The target is the NfeD-like C-terminal, partner-binding domain.

Target sequence: MHSDLSPSGRTGVLLVGTRGQRGPGEVLIRIRGGLETFLAWSDTELPKGTTVLVVDTRGRRTVDVVAWDASEPTS

Starting minibinder: SNMTNAEKKAEVKRLSKEMIKDLKILLKNAKKAKPEEYEYVAIQAVLIKHIAKKIKGGEKYRKMAKVLAEIKRLLFLQDVKGLRKALKKIEKLV

A model of the two together, with the target as the first chain:
């Protein structure tokens, strides 16, 4: 698992939906003792309100996310 | 993250060994395991799957990704019997 400074491995909620490769959304994550927003990219479109898991970082407050639920066996 | 193909393979192996260890501990204590303990291992599974899907030239890693998705689902369901079977599958691939 990543350090407490890394967003990877943390869950969050999309404040702005993602558009797949067409554009990022925004995810709210509890990190560093507070709440921070990151730009969020995902392979598929994920709507606002989706719970997501951060799977990688791109730097400059940008992360890669996947949907975080039992209904998506490959996410 | 900009890992080479070889670095991705090494990282998958390292993280999979950690996940297998944690999953074995979880299953040994399944009656007392809290939902958070299942979720922690499910996060491990998805992180490994994400890396494995990016590895080029490996049917093994495609199989690993499928088994890791199964493990994540079974952890969400807290399906102990299913997890014991899936543990054997992932051990053969690591």
């Amino acid at each position: 698992m990543h350090s407490d400074l890394s967003p990877s491995g943390r869950t969050g909620v999309l404040l702005v939906g993602t558009r797949g490769q067409r554009g990022p959304g925004e995810v709210l994550i509890r990190i560093r003792g507070g709440l921070e927003t990151f730009l969020a990219w995902s392979d598929t479109e994920l709507p606002k309100g989706t719970t997501v898991l951060v799977v990688d970082t791109r730097g400059r407050r940008t992360v890669d996310v996947v949907a975080w639920d039992a209904s998506e066996p490959t996410s | 993250s900009n890992m080479t193909n070889a670095e991705k393979k090494a990282e998958v192996k390292r993280l999979s060994k950690e996940m297998i260890k944690d999953l074995k501990i979880l299953l040994k204590n399944a009656k007392k395991a809290k939902p958070e303990e299942y979720e922690y291992v499910a996060i491990q599974a998805v992180l490994i799957k994400h890396i494995a899907k990016k590895i080029k030239g490996g049917e093994k890693y495609r199989k690993m990704a499928k088994v890791l998705a199964e493990i994540k689902r079974l952890l969400f369901l807290q399906d102990v019997k299913g997890l014991r079977k899936a543990l054997k599958k992932i051990e053969k691939l690591v």

Every structure here is computed rather than measured, as is every judgment of whether a substitution strengthens, weakens or preserves binding.

## Round 1: Lys72 and Phe76

The binder bearing K72G and F76Y is predicted to fall far short of the starting design. Both original side chains, on the binder's third helix, rest against the target's Trp68. Lys72 also hydrogen-bonds to the target backbone, and Phe76 extends over the target's Asp69 and Ala70. The variant cannot be placed reliably. Glycine removes a side chain and tends to loosen helices, while tyrosine adds a polar hydroxyl, so either could be responsible.

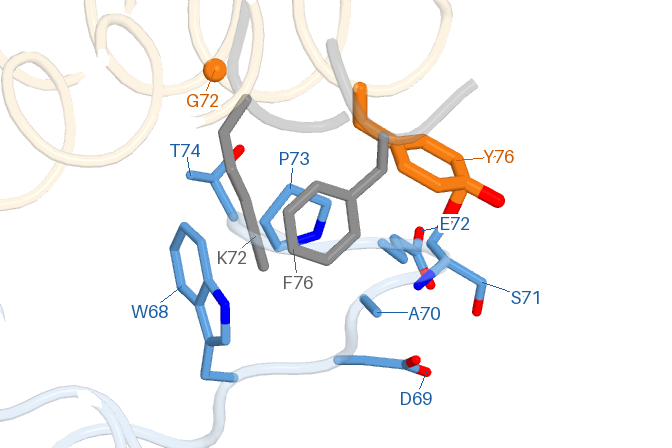
K72G and F76Y beside target residues Trp68 to Thr74, with old side chains in gray, new ones in orange and the target in blue. Only one of the repeated predictions is pictured each time, with dashes for its possible hydrogen bonds; the discussion ignores those that don't recur across predictions.

## Round 2: Ala42 and Ile43

Once A42L and I43L are introduced, the binder becomes a much weaker one in the prediction. On its second helix, Ala42 sits against the target's Trp68, and Ile43 touches the target's Gly9, Leu53 and Trp68. No dependable complex emerges with the leucines. Both are hydrophobic, which suggests a problem of size or shape.

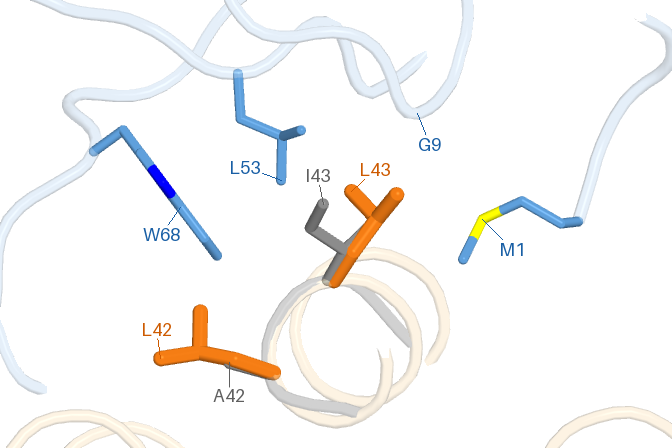
A42L and I43L laid onto the earlier pose, near the target's Gly9, Leu53 and Trp68.

## Round 3: Arg73 and Phe76

The R73F and F76R variant is a weaker predicted binder than the running best, still the starting design. Phe73 finds the target's Pro73, where the arginine had no steady partner. But Arg76 only grazes the target's Asp69 and Ala70, and the binder's Phe76 contact and Glu39 hydrogen bond with target Trp68 are both gone. An aromatic ring may be more useful at position 76 than at 73.

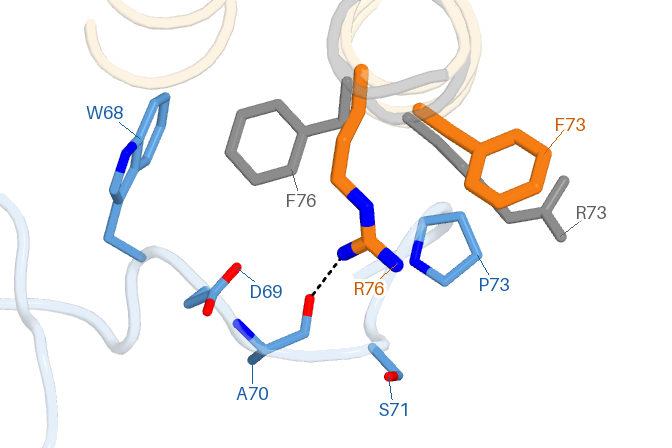
R73F and F76R with the target's Trp68, Asp69, Ala70 and Pro73.

## Round 4: Leu47 and Lys53

Swap in L47K and K53Q and the binder ends up with weaker predicted binding. Leu47 lay against the target's Gly9 and Val55, whereas Lys47 keeps Val55 and hydrogen-bonds to the target's Ser8. Binder position 53 has no steady contact either way. The binder's Lys54 gains a salt bridge to target Asp43, but its Ser1, Glu39 and Lys49 lose hydrogen bonds, which may outweigh the gains.

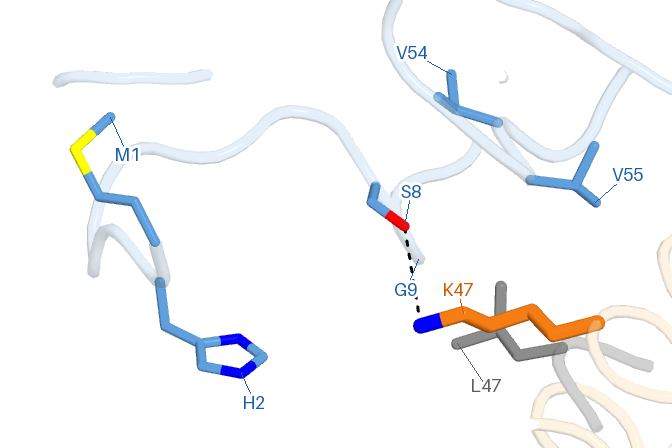
L47K among the target's Ser8, Gly9 and Val55.

## Round 5: Ala10

Introducing A10K is expected to leave binding intact. The position is on the binder's first helix, and neither alanine nor lysine steadily contacts the target, which probably explains the indifference. The starting design stays in place.

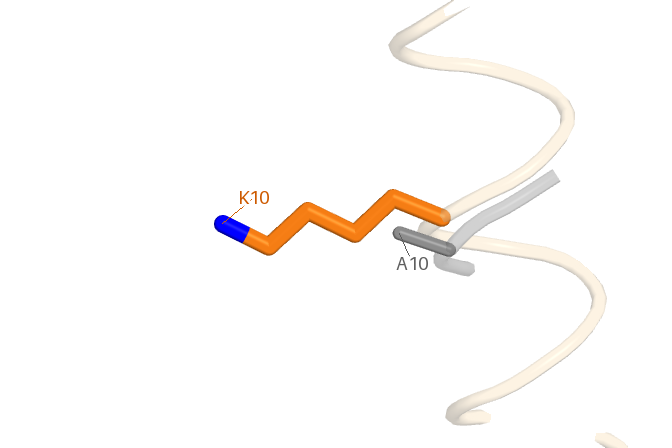
A10K, with no target residue close enough to be drawn.

## Round 6: Leu47 and His50

The binder bearing L47K and H50R outperforms the running best in the prediction. His50 leaned on the target's Val55, but the longer, positively charged Arg50 forms a salt bridge with the target's Asp43. Lys47 just brushes the target's Val55 and Asp56.

The pose also shifts. The binder's Glu39 gives up its hydrogen bond to lie against target Leu53 and Trp68, its Ile43 trades target Gly9 for Val55, and its Ser1 loses a backbone hydrogen bond. Positive charge plausibly suits this acidic edge, though the credit cannot be divided. Both substitutions are carried forward.

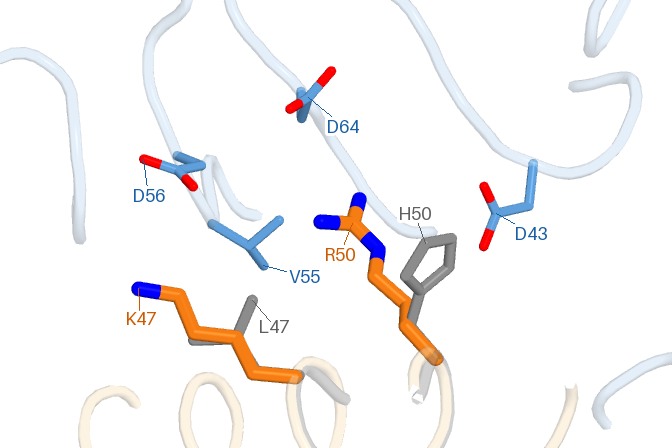
L47K and H50R near the target's Asp43, Val55 and Asp56, with the old binder laid onto the new pose.

## Round 7: Arg50 and Ala65

Once R50H and A65V are introduced, the binder becomes far weaker in the model. The restored histidine returns to the target's Val55, and the salt bridge to target Asp43 disappears. The pose moves again, taking the binder's Ala42 off target Trp68. Losing the arginine is a likely cause, but Val65, despite having no steady target contact, could disturb the binder's own fold.

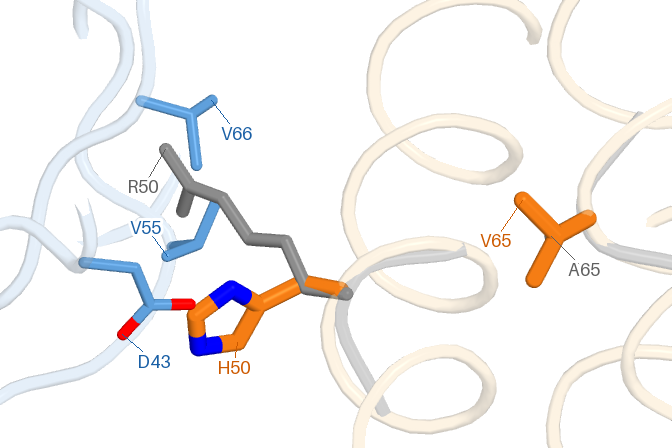
R50H and A65V with the target's Asp43, Val55 and Val66, the old binder laid onto the new pose.

## Round 8: Ala42 and Val46

The A42L and V46K variant is predicted to bind far more weakly than the running best, and its position on the target is uncertain. Ala42 had fitted against the target's Trp68, and Val46 against the target's Val55 and Val66. Leucine may crowd the tryptophan, while lysine brings charge to a greasy patch where it would be costly to bury.

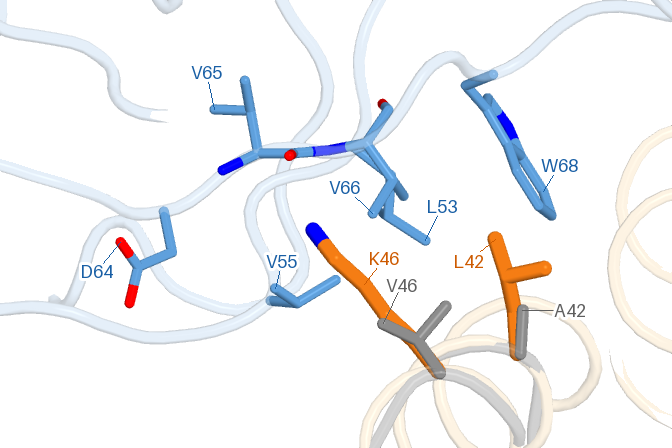
A42L and V46K laid onto the earlier pose, facing the target's Val55, Val66 and Trp68.

## Round 9: Lys49

Swap in K49R and the binder ends up a stronger predicted binder. Lys49 only skimmed the target's Pro73, while Arg49 settles against it, and the binder's Glu36 picks up a contact with target His2. Arginine keeps the charge and adds a broad, flat end that probably covers the proline ring better. K49R joins the running best.

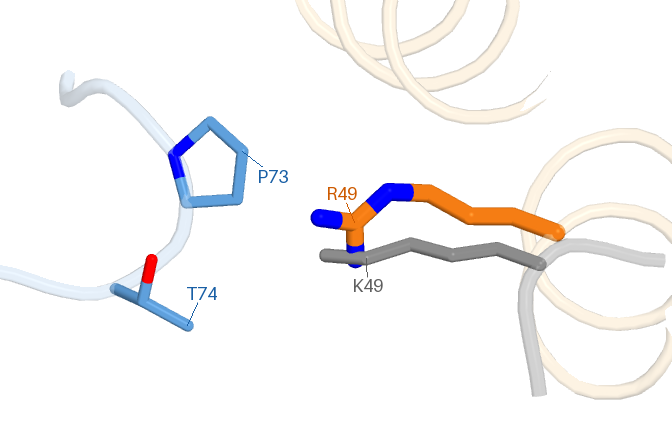
K49R next to the target's Pro73 and Thr74.

## Round 10: Arg73

Introducing R73K should leave predicted binding about where it is. Both side chains touch the target's Ala70, and lysine adds a salt bridge to the target's Glu72. A charge pair on a loop may gain little over contact with water. The binder keeps Arg73.

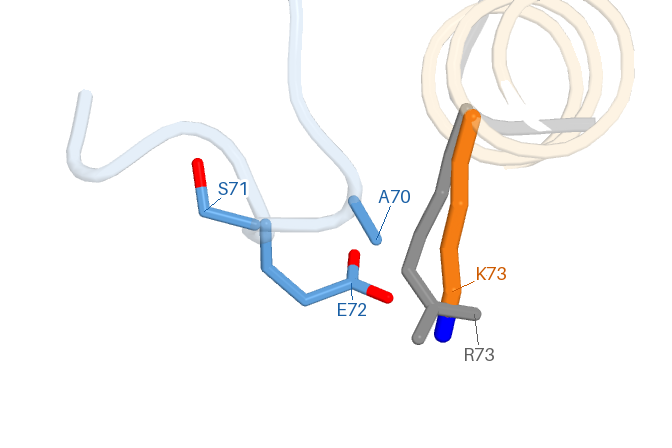
R73K alongside the target's Ala70, Ser71 and Glu72.

## Round 11: Arg49 and Leu75

The binder bearing R49M and L75F is computed to underperform the running best by a wide margin. Met49 loses the arginine's hold on target Pro73, and Phe75 reaches target Trp68 no better than leucine did. The binder's Lys72 gains a contact with that tryptophan, but its Glu36 and Glu39 lose their contacts with target His2, Leu53 and Trp68. This fits a preference for arginine at 49, although Phe75 may contribute.

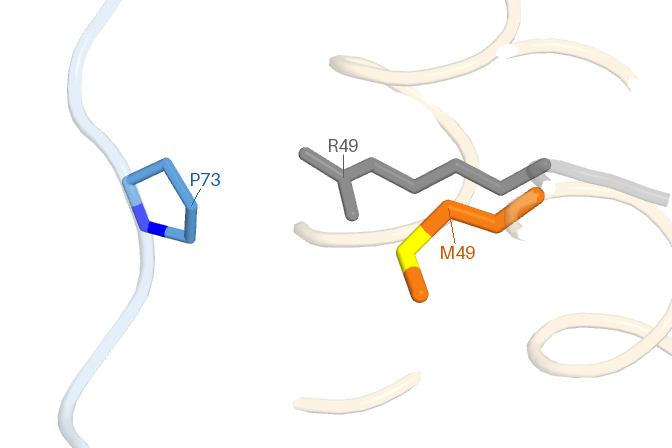
R49M beside the target's Pro73.

## Round 12: Ala69

Once A69I is introduced, the binder's predicted grip becomes much weaker. Alanine and isoleucine both touch the target's Pro73, so the contacts do not explain the drop. The branched side chain may simply be too bulky for this spot on the third helix.

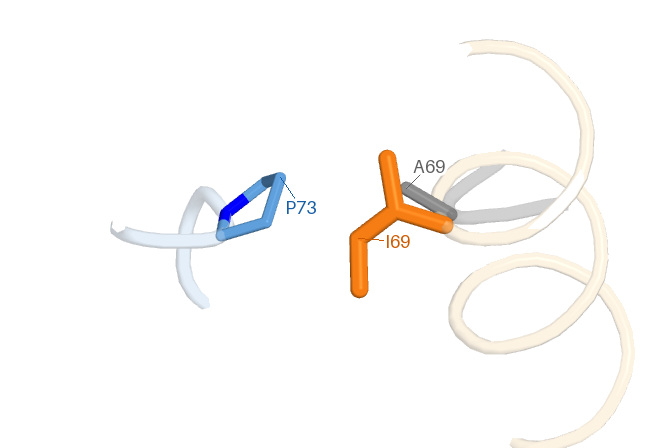
A69I facing the target's Pro73.

## Round 13: Ala42

The A42M variant is a far weaker predicted binder than the running best, with no trustworthy placement on the target. Here position 42 changes alone, and even flexible methionine cannot stand in for alanine against the target's Trp68. Together with the two leucine variants, this suggests room for only a small side chain.

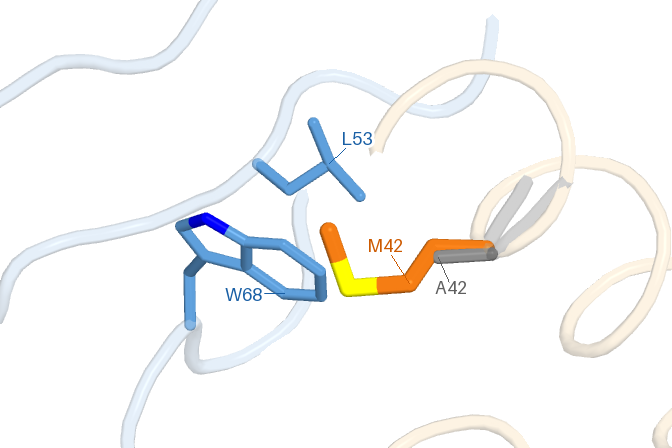
A42M laid onto the earlier pose, by the target's Leu53 and Trp68.

## Round 14: Lys47 and Arg50

Swap in K47E and R50E and the binder ends up far weaker in the prediction, with no reliable docking. Lys47 had been close to the target's Asp56, and Arg50 paired with the target's Asp43. Two glutamates would face these aspartates with like charge, probably turning attraction into repulsion.

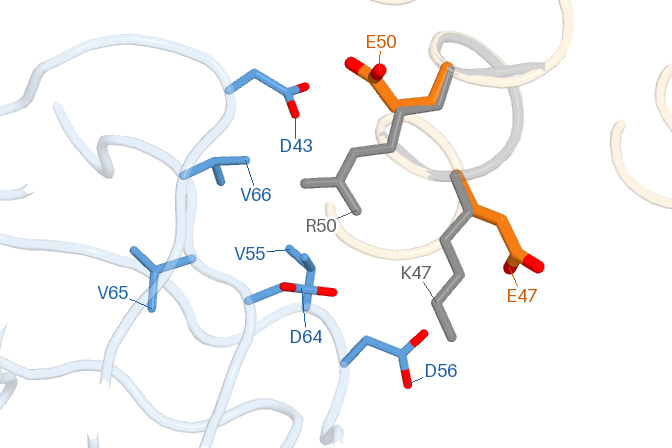
K47E and R50E laid onto the earlier pose, near the target's Asp43, Val55 and Asp56.

## Round 15: Glu39

Introducing E39Q is predicted to raise binding to the target. Glutamine keeps glutamate's contacts with the target's Leu53 and Trp68 and adds a hydrogen bond to the backbone of target Gly9. Its neutral amide can donate hydrogen bonds and is likely easier than a carboxylate to tuck against hydrophobic groups. E39Q is carried forward.

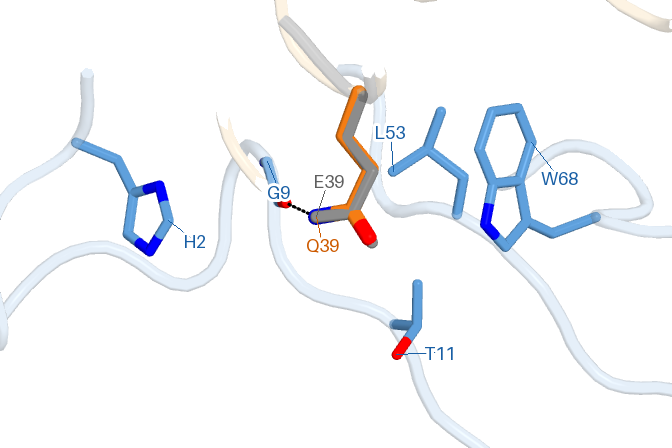
E39Q among the target's Gly9, Leu53 and Trp68.

## Round 16: Val46

The binder bearing V46I performs like the running best in the model. Isoleucine covers the same target residues, Val55 and Val66. Nearby, the binder's Lys47 gains contact with target Val55, and its Lys72 exchanges target Val66 for a backbone hydrogen bond to target Asp69. The site seems to tolerate the extra carbon without rewarding it, and Val46 stays.

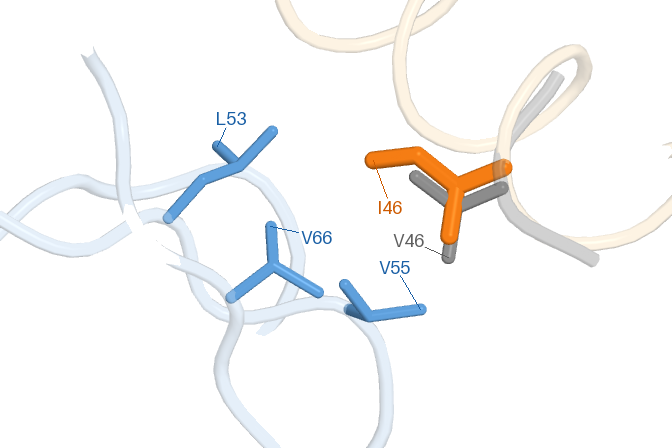
V46I over the target's Leu53, Val55 and Val66.

## Round 17: Glu36 and Lys47

Once E36D and K47Q are introduced, the binder becomes much weaker by prediction. The shorter Asp36 no longer reaches the target's His2. Lys47, which by now forms a salt bridge with target Asp56, gives way to a glutamine that hydrogen-bonds to the backbone of target Val55 instead. Lost reach, lost charge or both could account for the decline.

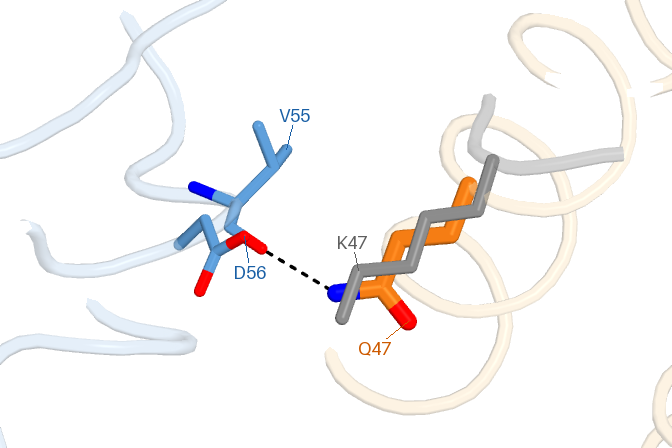
K47Q beside the target's Val55 and Asp56.

## What the target wants

The best design overall carries E39Q, L47K, K49R and H50R, and is predicted to bind far better than the start, in a confidently modelled complex.

Final sequence: SNMTNAEKKAEVKRLSKEMIKDLKILLKNAKKAKPEEYQYVAIQAVKIRRIAKKIKGGEKYRKMAKVLAEIKRLLFLQDVKGLRKALKKIEKLV

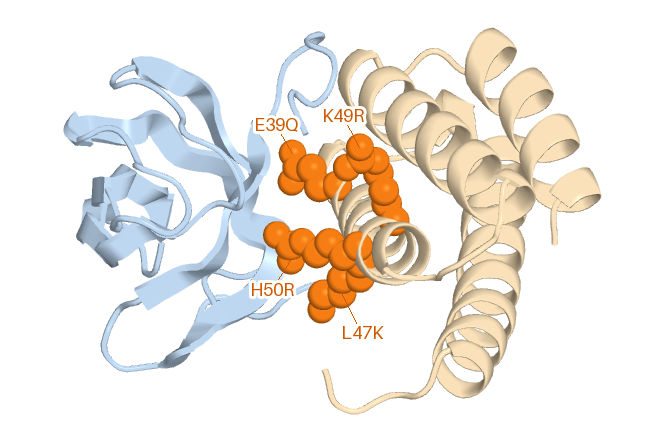
The final complex, with the target in pale blue, the binder in pale orange and side chains that differ from the start as orange spheres.

The predictions favor a close hydrophobic fit between the binder's second helix and the target's Leu53, Val55, Val66 and Trp68. That means small alanine at binder position 42 and valine or isoleucine at 46, with a neutral glutamine at 39 to reach the target backbone. The binder's Ile43 belongs to this core too, though it was never changed alone.

Beside the core, the predictions favor positive charge, with the binder's Lys47 and Arg50 facing the target's Asp56 and Asp43, respectively. The target's Pro73 is best met by arginine at binder position 49 and alanine at 69. The binder's Glu36, Lys72 and Phe76 also look worth keeping, on evidence from paired substitutions only, while its position 73 accepts either arginine or lysine.

The things to avoid, by these predictions, are bulk at binder positions 42 and 69, acidic residues at 47 and 50, and probably charge at 46.